Shaping an antibody against a MarR-type helical surface

The antibody in this story covered a mostly helical surface of an HTH marR-type domain-containing protein from Arthrobacter. Hydrophobic side chains from two helical stretches lay there beside polar residues and a glutamine-bearing loop. The structures and effects on binding described here are a prediction model's presumably reasonable guesses, and none was measured.

The target sequence was: MDAGLQGSGSQQALRLRNVSALLKDSEQNGPATQRQLSLRTGLSQATVSNLVKILVANQQATTEPTISSGRRATLVSAVAP

The starting antibody Fv was: VH: QVQLVQSGAEVKKPGSSVKVSCKASGGSIYRDVVSWVRQAPGQGLEWMGWIILIFDMTNYAQKFQGRVIITADESSNTAYMELNSLKSEDTAVYYCAKNPIGDRRRRPGGIGGAFDIWGQGTMVTVSS VL: DIVLTQTPLSLPVSLGDQASISCRSSQSLLSGFGNTFLHWYLQKPGQSPKLLIYKVSNRASGVPDRFSGSGSGTDFTLKISRVEAEDLGVYFCSQTLFILLITFGAGTKLELK

Computed backbone of the complex, before any changes:
Amino acid sequence: MDAGLQGSGSQQALRLRNVSALLKDSEQNGPATQRQLSLRTGLSQATVSNLVKILVANQQATTEPTISSGRRATLVSAVAP
Amino acid sequence: QVQLVQSGAEVKKPGSSVKVSCKASGGSIYRDVVSWVRQAPGQGLEWMGWIILIFDMTNYAQKFQGRVIITADESSNTAYMELNSLKSEDTAVYYCAKNPIGDRRRRPGGIGGAFDIWGQGTMVTVSS
Amino acid sequence: DIVLTQTPLSLPVSLGDQASISCRSSQSLLSGFGNTFLHWYLQKPGQSPKLLIYKVSNRASGVPDRFSGSGSGTDFTLKISRVEAEDLGVYFCSQTLFILLITFGAGTKLELK
């Protein structure tokens, strides 16, 4: 059988690794727009948007509107202890 | 005061489904994480998943992926958990629990996903 | 999954005793933002769980100061400086690292000798 779609618990493990990478980038490089985070981490903008929502929900990050390169953007800031 | 009131106890046959409701009063659930947690008789607590209405997001524990559906209705301020293909080992008390989402700059105010409000629990018995 | 191991599973006490409950995580619960996502709940007989301590050491509203939490990384402790009758029940630790993967310890039953 070619049930080769391994969408099992590895999807959750991947999401956890991706959110950890995003947090590490934010901690090392400071506040950034979602587009900047996407570029720096190599994650898609859709992935970054979802992970940022999870971080906000868990009170690990905040967002605010900003202007970046003359356009509206979402600034993401890590919540320090 | 925010309160979570759950639907009443249910007795189910193996192979059937159950849908438990969790109605909030004293505040909207729109900006909350609403989770479902179960407890088999004499056993510990097991997280099943959550819904966040404002983000239109759900997340399920891998064990329940494919069997659980968590929904919510903002107008009735009610969350629901449906568990399909019931087995005798699904006999448990099912709790809803919630915490506010974090937003803005509240550093020390965050409870880190801890469940600060719990429903009274709903006993679901699956007779084999 | 992140496994939480509580010890002891049963803790017989006399009223007025100091009690100490351990929770060990299979991996660090410290986020890259410096927060540690370990929480404690008390479930009294016939009741829903109730939040006691969040993020290692922060008491929830209305929780007496005889309850304290400590620890770091993977090793955590809940202490009760002087046990009262209302403290009896089952204590659970829980982790919510990024809320993508929420787990509980097996529980510690605090009961009279």
């Amino acid at each position: 059988m070619d049930a080769g779609l391994q969408g099992s618990g590895s999807q959750q493990a991947l999401r956890l690794r991706n959110v950890s990478a995003l947090l590490k980038d934010s901690e090392q490089n400071g506040p950034a727009t979602q587009r900047q985070l996407s570029l720096r981490t190599g994650l898609s903008q859709a992935t970054v948007s979802n992970l940022v929502k999870i971080l906000v929900a868990n009170q690990q990050a905040t967002t605010e509107p900003t202007i970046s390169s003359g356009r509206r953007a979402t600034l993401v800031s890590a919540v320090a202890p | 005061q925010v309160q979570l009131v759950q639907s009443g106890a249910e007795v189910k046959k193996p192979g059937s489904s159950v849908k438990v409701s969790c109605k909030a009063s004293g505040g909207s659930i729109y900006r909350d994480v609403v989770s479902w947690v179960r407890q088999a008789p004499g056993q510990g607590l097991e997280w099943m998943g959550w819904i966040i209405l404002i983000f239109d997001m759900t997340n399920y524990a891998q064990k329940f992926q494919g069997r659980v559906i968590i929904t919510a209705d903002e107008s009735s301020n009610t969350a629901y958990m449906e568990l399909n293909s019931l087995k005798s080992e699904d006999t448990a008390v099912y709790y809803c629990a919630k915490n506010p989402i974090g937003d803005r700059r509240r550093r020390p105010g965050g409870i880190g996903g801890a469940f600060d409000i719990w429903g009274q629990g709903t006993m679901v018995t699956v007779s084999s | 999954d992140i496994v939480l191991t509580q010890t002891p599973l049963s803790l017989p006490v006399s009223l007025g005793d100091q009690a100490s409950i351990s929770c060990r995580s299979s991996q660090s619960l410290l986020s890259g933002f410096g927060n540690t996502f370990l929480h404690w709940y008390l479930q009294k007989p016939g009741q829903s769980p109730k939040l006691l301590i969040y993020k290692v050491s922060n008491r929830a509203s209305g929780v007496p100061d005889r309850f304290s939490g400590s620890g770091s990384g993977t090793d955590f402790t809940l202490k009760i400086s002087r046990v009262e009758a209302e403290d009896l029940g089952v204590y659970f630790c829980s982790q919510t690292l990024f809320i993508l993967l929420i787990t509980f310890g097996a529980g510690t039953k605090l009961e009279l000798k």

Numbering runs sequentially along each chain, without an antibody scheme. Antibody residues are marked heavy-chain or light-chain, and all others belong to the target. A script chose the mutations, and each design was built on and compared with the current lead, initially the starting Fv.

Heavy-chain p.Asn99Phe, in CDR-H3, ranked better and became the current lead. The asparagine had made no steady target contact, and the phenylalanine only brushed Ala57, while heavy-chain Met57 lost contact with Ile54. These contacts hardly explain the gain.

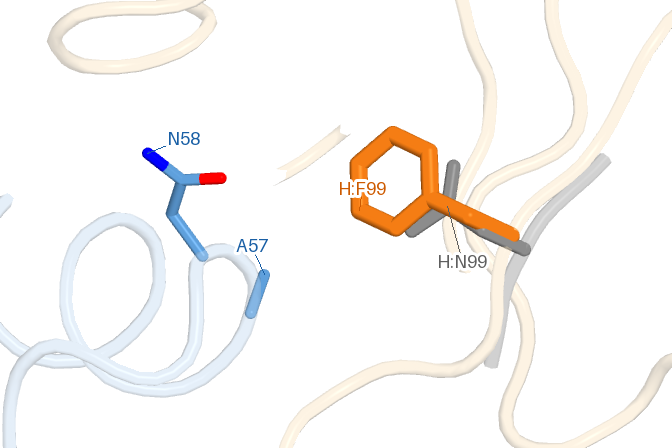
Heavy-chain p.Asn99Phe, with the old side chain in gray, the new one in orange and target Ala57 and Asn58 in blue. The close-ups each come from a single predicted structure, whose polar contacts are dashed; the text goes by what most predictions agree on, which may be fewer bonds.

Heavy-chain p.Ile52Phe and p.Phe55Lys in CDR-H2, with light-chain p.Ile99Phe and p.Leu100Phe in CDR-L3, were predicted to bind far worse and were dropped. The antibody adopted a different pose. Its mutated light-chain positions left Arg15, Leu16, Val19, Ile54 and Asn58, perhaps because the rings were too bulky there. The new lysine sat near the like-charged Arg40.

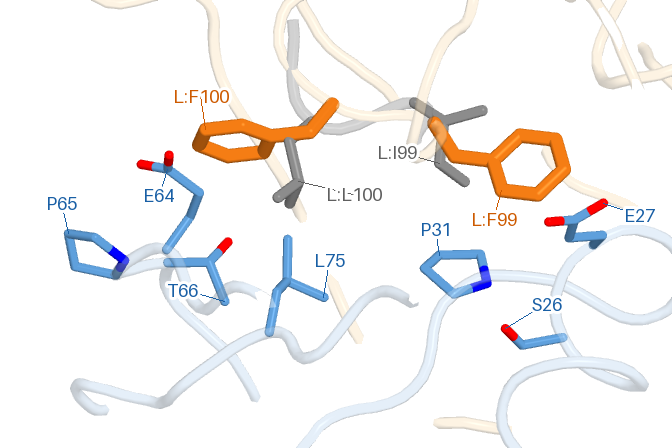
Light-chain p.Ile99Phe and p.Leu100Phe near target Glu27, Pro31, Glu64 and Leu75, with the old binder laid onto the new pose.

Heavy-chain p.Phe55Thr with light-chain p.Phe33Tyr had a strongly negative predicted effect, leaving the current lead in place. The threonine still met Lys53, and the CDR-L1 tyrosine still lay against Glu27 and the stretch from Ala78 to Pro81. With the partners unchanged, the contacts offered no clear cause.

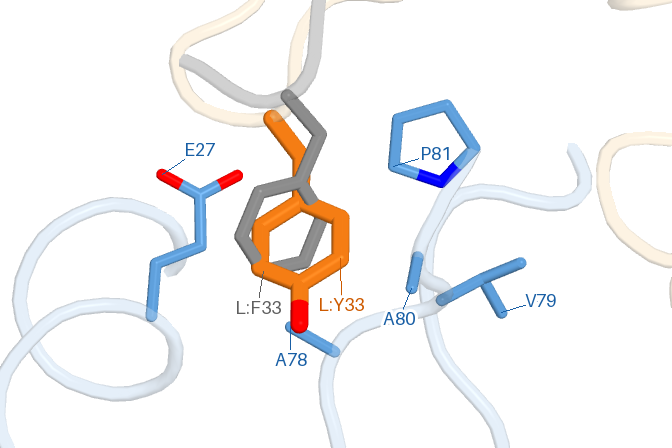
Light-chain p.Phe33Tyr beside target Glu27 and Ala78 through Pro81.

Heavy-chain p.Gly112Pro and light-chain p.Ser31Glu were expected to enhance affinity, and both were kept. Where glycine had grazed Asn58, the CDR-H3 proline rested against Asn58 and Gln59. The glutamate lost the serine's faint contact with Gln60. Elsewhere, heavy-chain Met57 regained Ile54, and heavy-chain Arg104 formed a hydrogen bond to the Thr63 backbone. Proline may have steadied the loop, but neither mutation was tested alone.

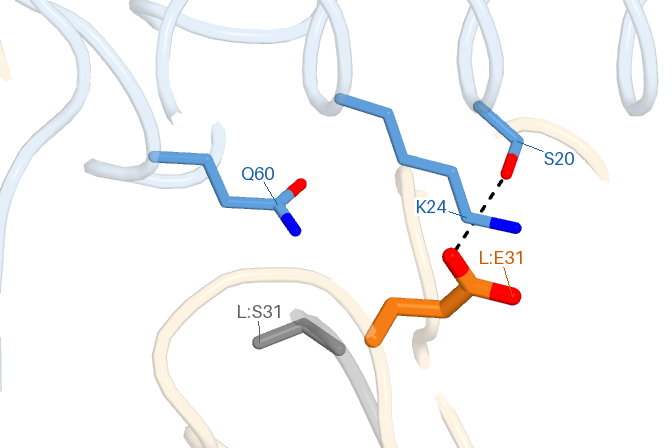
Light-chain p.Ser31Glu with target Ser20, Lys24 and Gln60.

Heavy-chain p.Arg104Trp with light-chain p.Phe33Tyr ranked about the same and was not adopted. Tryptophan only skimmed Thr62 and Thr63, giving up the arginine's hydrogen bond. Tyrosine kept the old ring's packing but lost a backbone hydrogen bond to Glu27. Its tolerance here suggests that heavy-chain p.Phe55Thr caused the earlier setback, although the backgrounds differed.

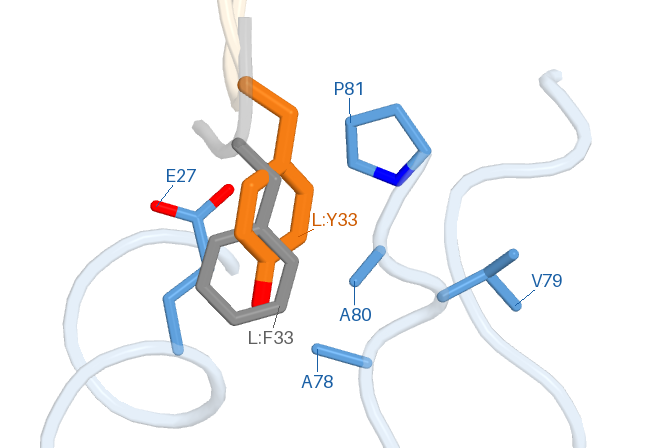
Light-chain p.Phe33Tyr with target Glu27, Ala78, Val79, Ala80 and Pro81.

Heavy-chain p.Ile52Leu, p.Arg104Asn and p.Pro112Leu, together with light-chain p.Leu100Val, ranked far worse and were discarded. The old residues had reached both helical stretches, the Gln59 loop and Thr63. The mutant could not be placed reliably, so its contacts could not identify a culprit.

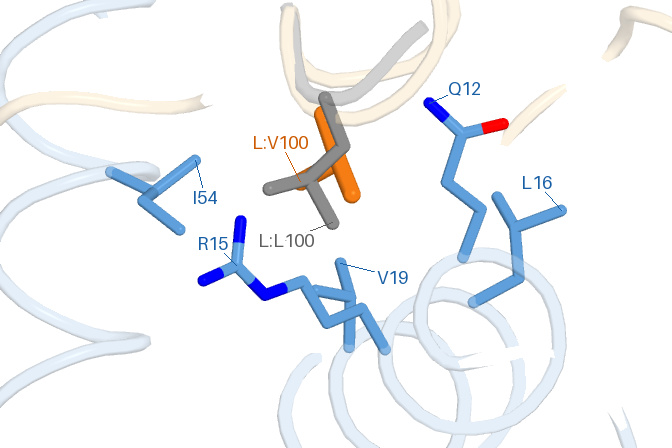
Light-chain p.Leu100Val with target Arg15, Leu16, Val19 and Ile54.

Heavy-chain p.Asn59Val and p.Ile101Arg were expected to reduce affinity sharply and were rejected. Valine has no polar group to replace the asparagine's hydrogen bond to Arg15, and the arginine made only glancing contact with Ala57, where isoleucine had nestled. The pose also shifted. Either loss could have mattered.

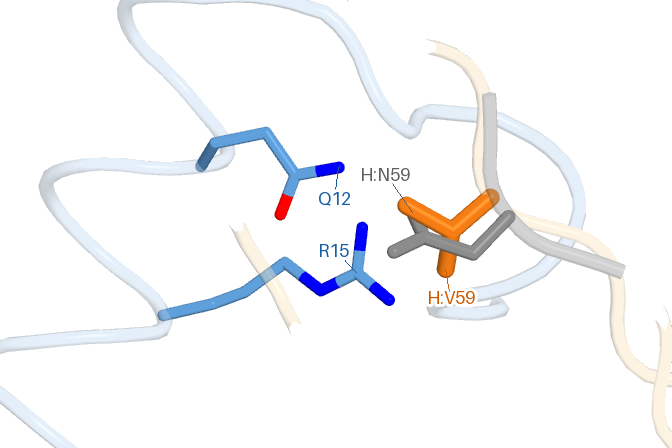
Heavy-chain p.Asn59Val near target Gln12 and Arg15.

For light-chain p.Ala60Asp, in CDR-L2, the predicted effect was neutral, and the current lead stood. Neither side chain steadily engaged the target. Heavy-chain Arg104 lost its bond to Thr63, again without apparent cost.

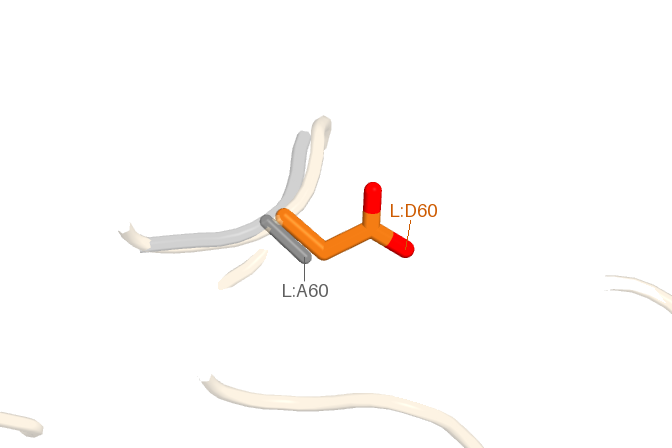
Light-chain p.Ala60Asp, with no target residue close enough to draw.

Heavy-chain p.Gly109Arg left the ranking essentially unchanged and was not retained. The CDR-H3 glycine had lightly touched Gln59, while the arginine found no lasting partner. Small gains elsewhere, including light-chain Leu101 against Gln12, brought no net benefit.

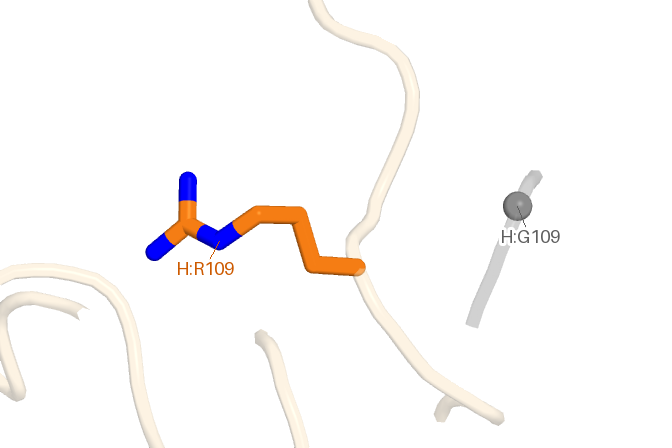
Heavy-chain p.Gly109Arg, with the old binder laid onto the new pose and no target residue near enough to show.

The design combining heavy-chain p.Val33Trp, p.Gly102Ser and p.Asp103Val with light-chain p.Gln27Ile was predicted to bind much worse and was set aside. The CDR-H1 tryptophan gained packing against Ala57 and Asn58, but the serine lost the glycine's backbone hydrogen bonds with Val56 and Ala57. The new valine and isoleucine had no steady partners, and light-chain Phe37 lost Asn58. A rearranged CDR-H3 is one possible explanation.

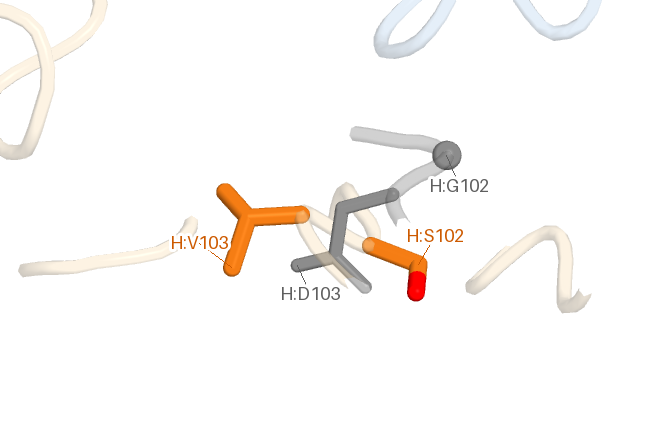
Heavy-chain p.Gly102Ser and p.Asp103Val, with the old binder laid onto the new pose and no target residue within drawing range.

Light-chain p.Leu100Val on its own was predicted to bind about as well as the current lead, which stayed. The shorter side chain lost Val19 but held Arg15, Leu16 and Ile54, while the backbone of light-chain Leu97 gained hydrogen bonds to Asn58 and Gln60. This mutation alone therefore did not account for the earlier design that could not be placed.

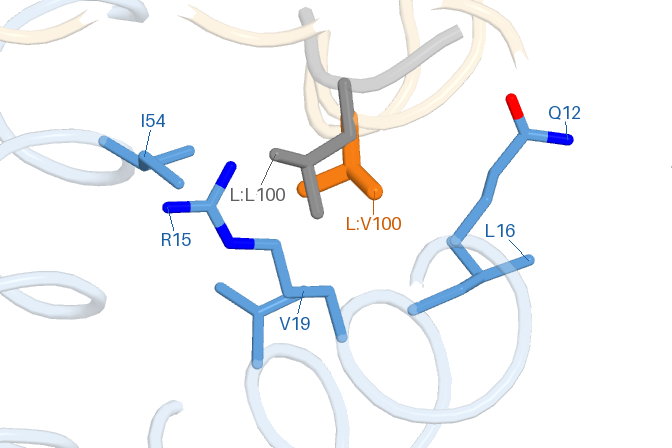
Light-chain p.Leu100Val among target Gln12, Arg15, Leu16, Val19 and Ile54.

Light-chain p.Phe98Met had a large negative predicted effect and was dropped. The CDR-L3 phenylalanine had bridged the helices, touching Leu16, Val19, Ser20, Leu23, Leu55 and Gln60. Methionine reached only Leu16 and Val19. Hydrophobicity alone was apparently insufficient, probably because a slim, flexible chain cannot fill the space of a broad ring.

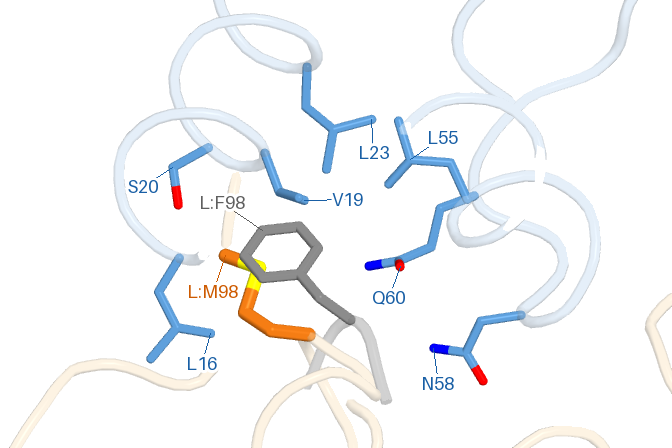
Light-chain p.Phe98Met with target Leu16, Val19, Leu23, Leu55 and Gln60.

Light-chain p.Phe33Met ranked level with the current lead and did not replace it. Methionine kept Glu27 and Ala78 through Ala80, traded Pro81 for Leu23 and lost the backbone bond to Glu27. The same exchange that hurt between the helices was tolerated here, suggesting a looser demand on shape.

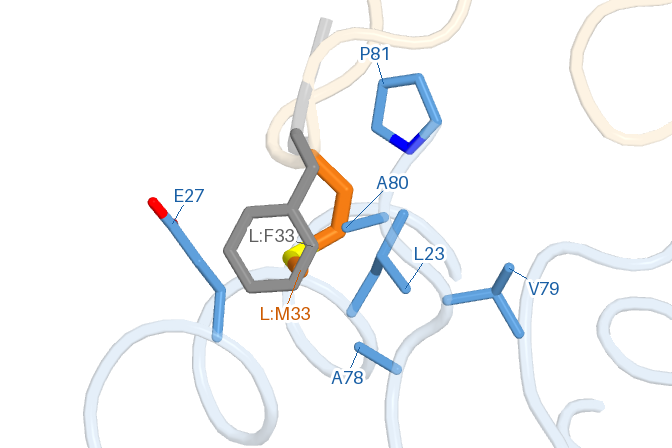
Light-chain p.Phe33Met beside target Leu23, Glu27 and Ala78 through Pro81.

Heavy-chain p.Arg104Thr and light-chain p.Thr96Pro were expected to reduce affinity and were not kept. The new threonine met Thr62 in place of Thr63 and Glu64. The proline lost its predecessor's backbone hydrogen bond to Asn58, and light-chain Phe37 and Ile99 also let go of that residue. Proline may have distorted CDR-L3, though its effect was not isolated.

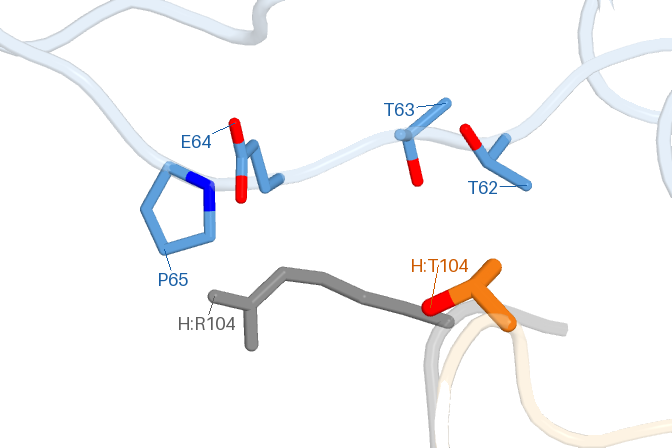
Heavy-chain p.Arg104Thr alongside target Thr62 through Pro65.

With light-chain p.Phe33His and p.Leu100Glu, the design ranked far worse and was abandoned. Neither new residue held a steady contact, the pose shifted, and heavy-chain Asn59 lost its bond to Arg15. Despite that nearby positive charge, glutamate probably suited the greasy surface of Leu16 and Ile54 poorly. Histidine may have contributed too.

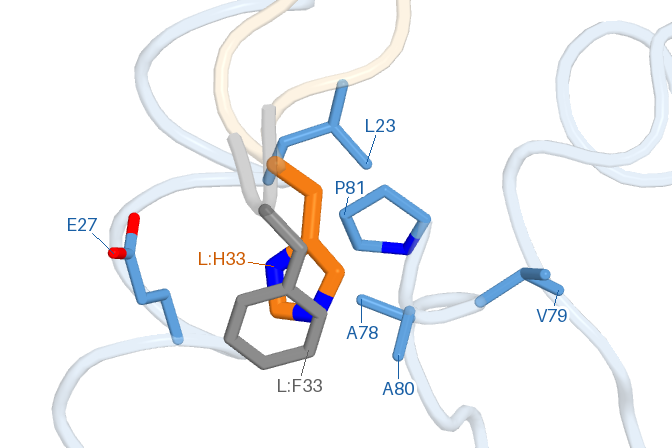
Light-chain p.Phe33His with target Leu23, Glu27 and Ala78 through Pro81.

For heavy-chain p.Gly102Pro, p.Pro108Arg and p.Pro112Glu plus light-chain p.Phe33Ile, the predicted effect was strongly negative, so the current lead remained. The new proline exchanged backbone bonds with Val56 and Ala57 for contact with Gln59. The arginine scarcely reached Gln59, the glutamate kept Gln59 but lost Asn58, and the isoleucine lost Ala78 through Pro81. Replacing the existing prolines may have loosened CDR-H3.

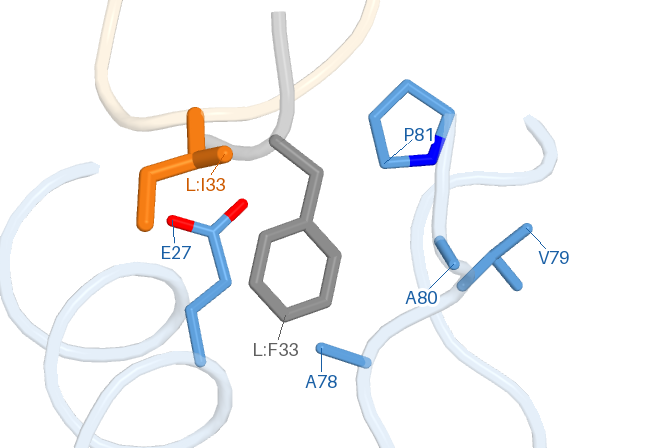
Light-chain p.Phe33Ile with target Glu27 and Ala78 through Pro81.

Heavy-chain p.Gly102Pro with light-chain p.Gly32Leu, p.Leu38Arg and p.Thr96Asn was predicted to bind better and became the current lead. The proline again traded its predecessor's backbone bonds for Gln59, so those bonds were apparently dispensable. The asparagine hydrogen-bonded to Asn58 through its side chain, where threonine had used its backbone. The new leucine brushed Ser20 instead of Leu23 and Glu27, and light-chain position 38 still had no steady contact. No single mutation can claim the gain.

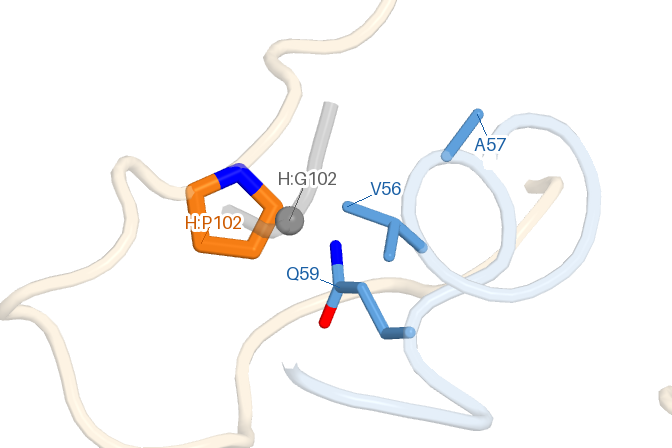
Heavy-chain p.Gly102Pro near target Val56, Ala57 and Gln59.

That design was the best overall, ranking far better than the start, with a confidently predicted interface. It carried heavy-chain p.Asn99Phe, p.Gly102Pro and p.Gly112Pro, and light-chain p.Ser31Glu, p.Gly32Leu, p.Leu38Arg and p.Thr96Asn.

Its sequence was: VH: QVQLVQSGAEVKKPGSSVKVSCKASGGSIYRDVVSWVRQAPGQGLEWMGWIILIFDMTNYAQKFQGRVIITADESSNTAYMELNSLKSEDTAVYYCAKFPIPDRRRRPGGIPGAFDIWGQGTMVTVSS VL: DIVLTQTPLSLPVSLGDQASISCRSSQSLLELFGNTFRHWYLQKPGQSPKLLIYKVSNRASGVPDRFSGSGSGTDFTLKISRVEAEDLGVYFCSQNLFILLITFGAGTKLELK

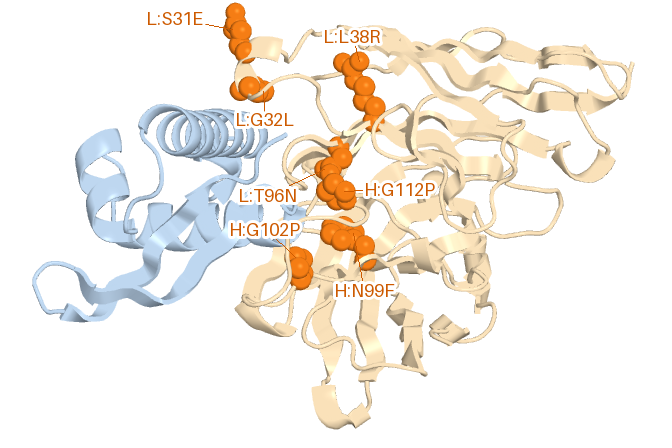
The final complex, with the target in pale blue, the binder in pale orange and side chains that differ from the start as orange spheres.

Against this target, the predictions favor a hydrophobic CDR-L3 lying across the helices. The clearest preference is for the ring of light-chain Phe98 against Val19, Leu23 and Leu55, accompanied by light-chain Ile99 at Ile54 and leucine or valine at light-chain position 100 beside Leu16. Around that core, the favored design places polar partners, light-chain Asn96 for Asn58 and heavy-chain Asn59 for Arg15. It adds nonpolar packing from heavy-chain Phe55 and Met57 at Lys53, heavy-chain Ile101 at Ala57, heavy-chain Pro102 and Pro112 at Gln59, and light-chain Phe37 at Asn58 and Gln60. Heavy-chain Phe99 is also favored despite little direct contact, whereas the bond from heavy-chain Arg104 to Thr63 appears optional.

The predictions argue most directly against replacing light-chain Phe98 with a slimmer side chain. With less certainty, because the mutations came in groups, they also discourage bulk or charge at light-chain position 100, proline at light-chain position 96, and giving up heavy-chain Phe55, Asn59, Ile101 or Pro112.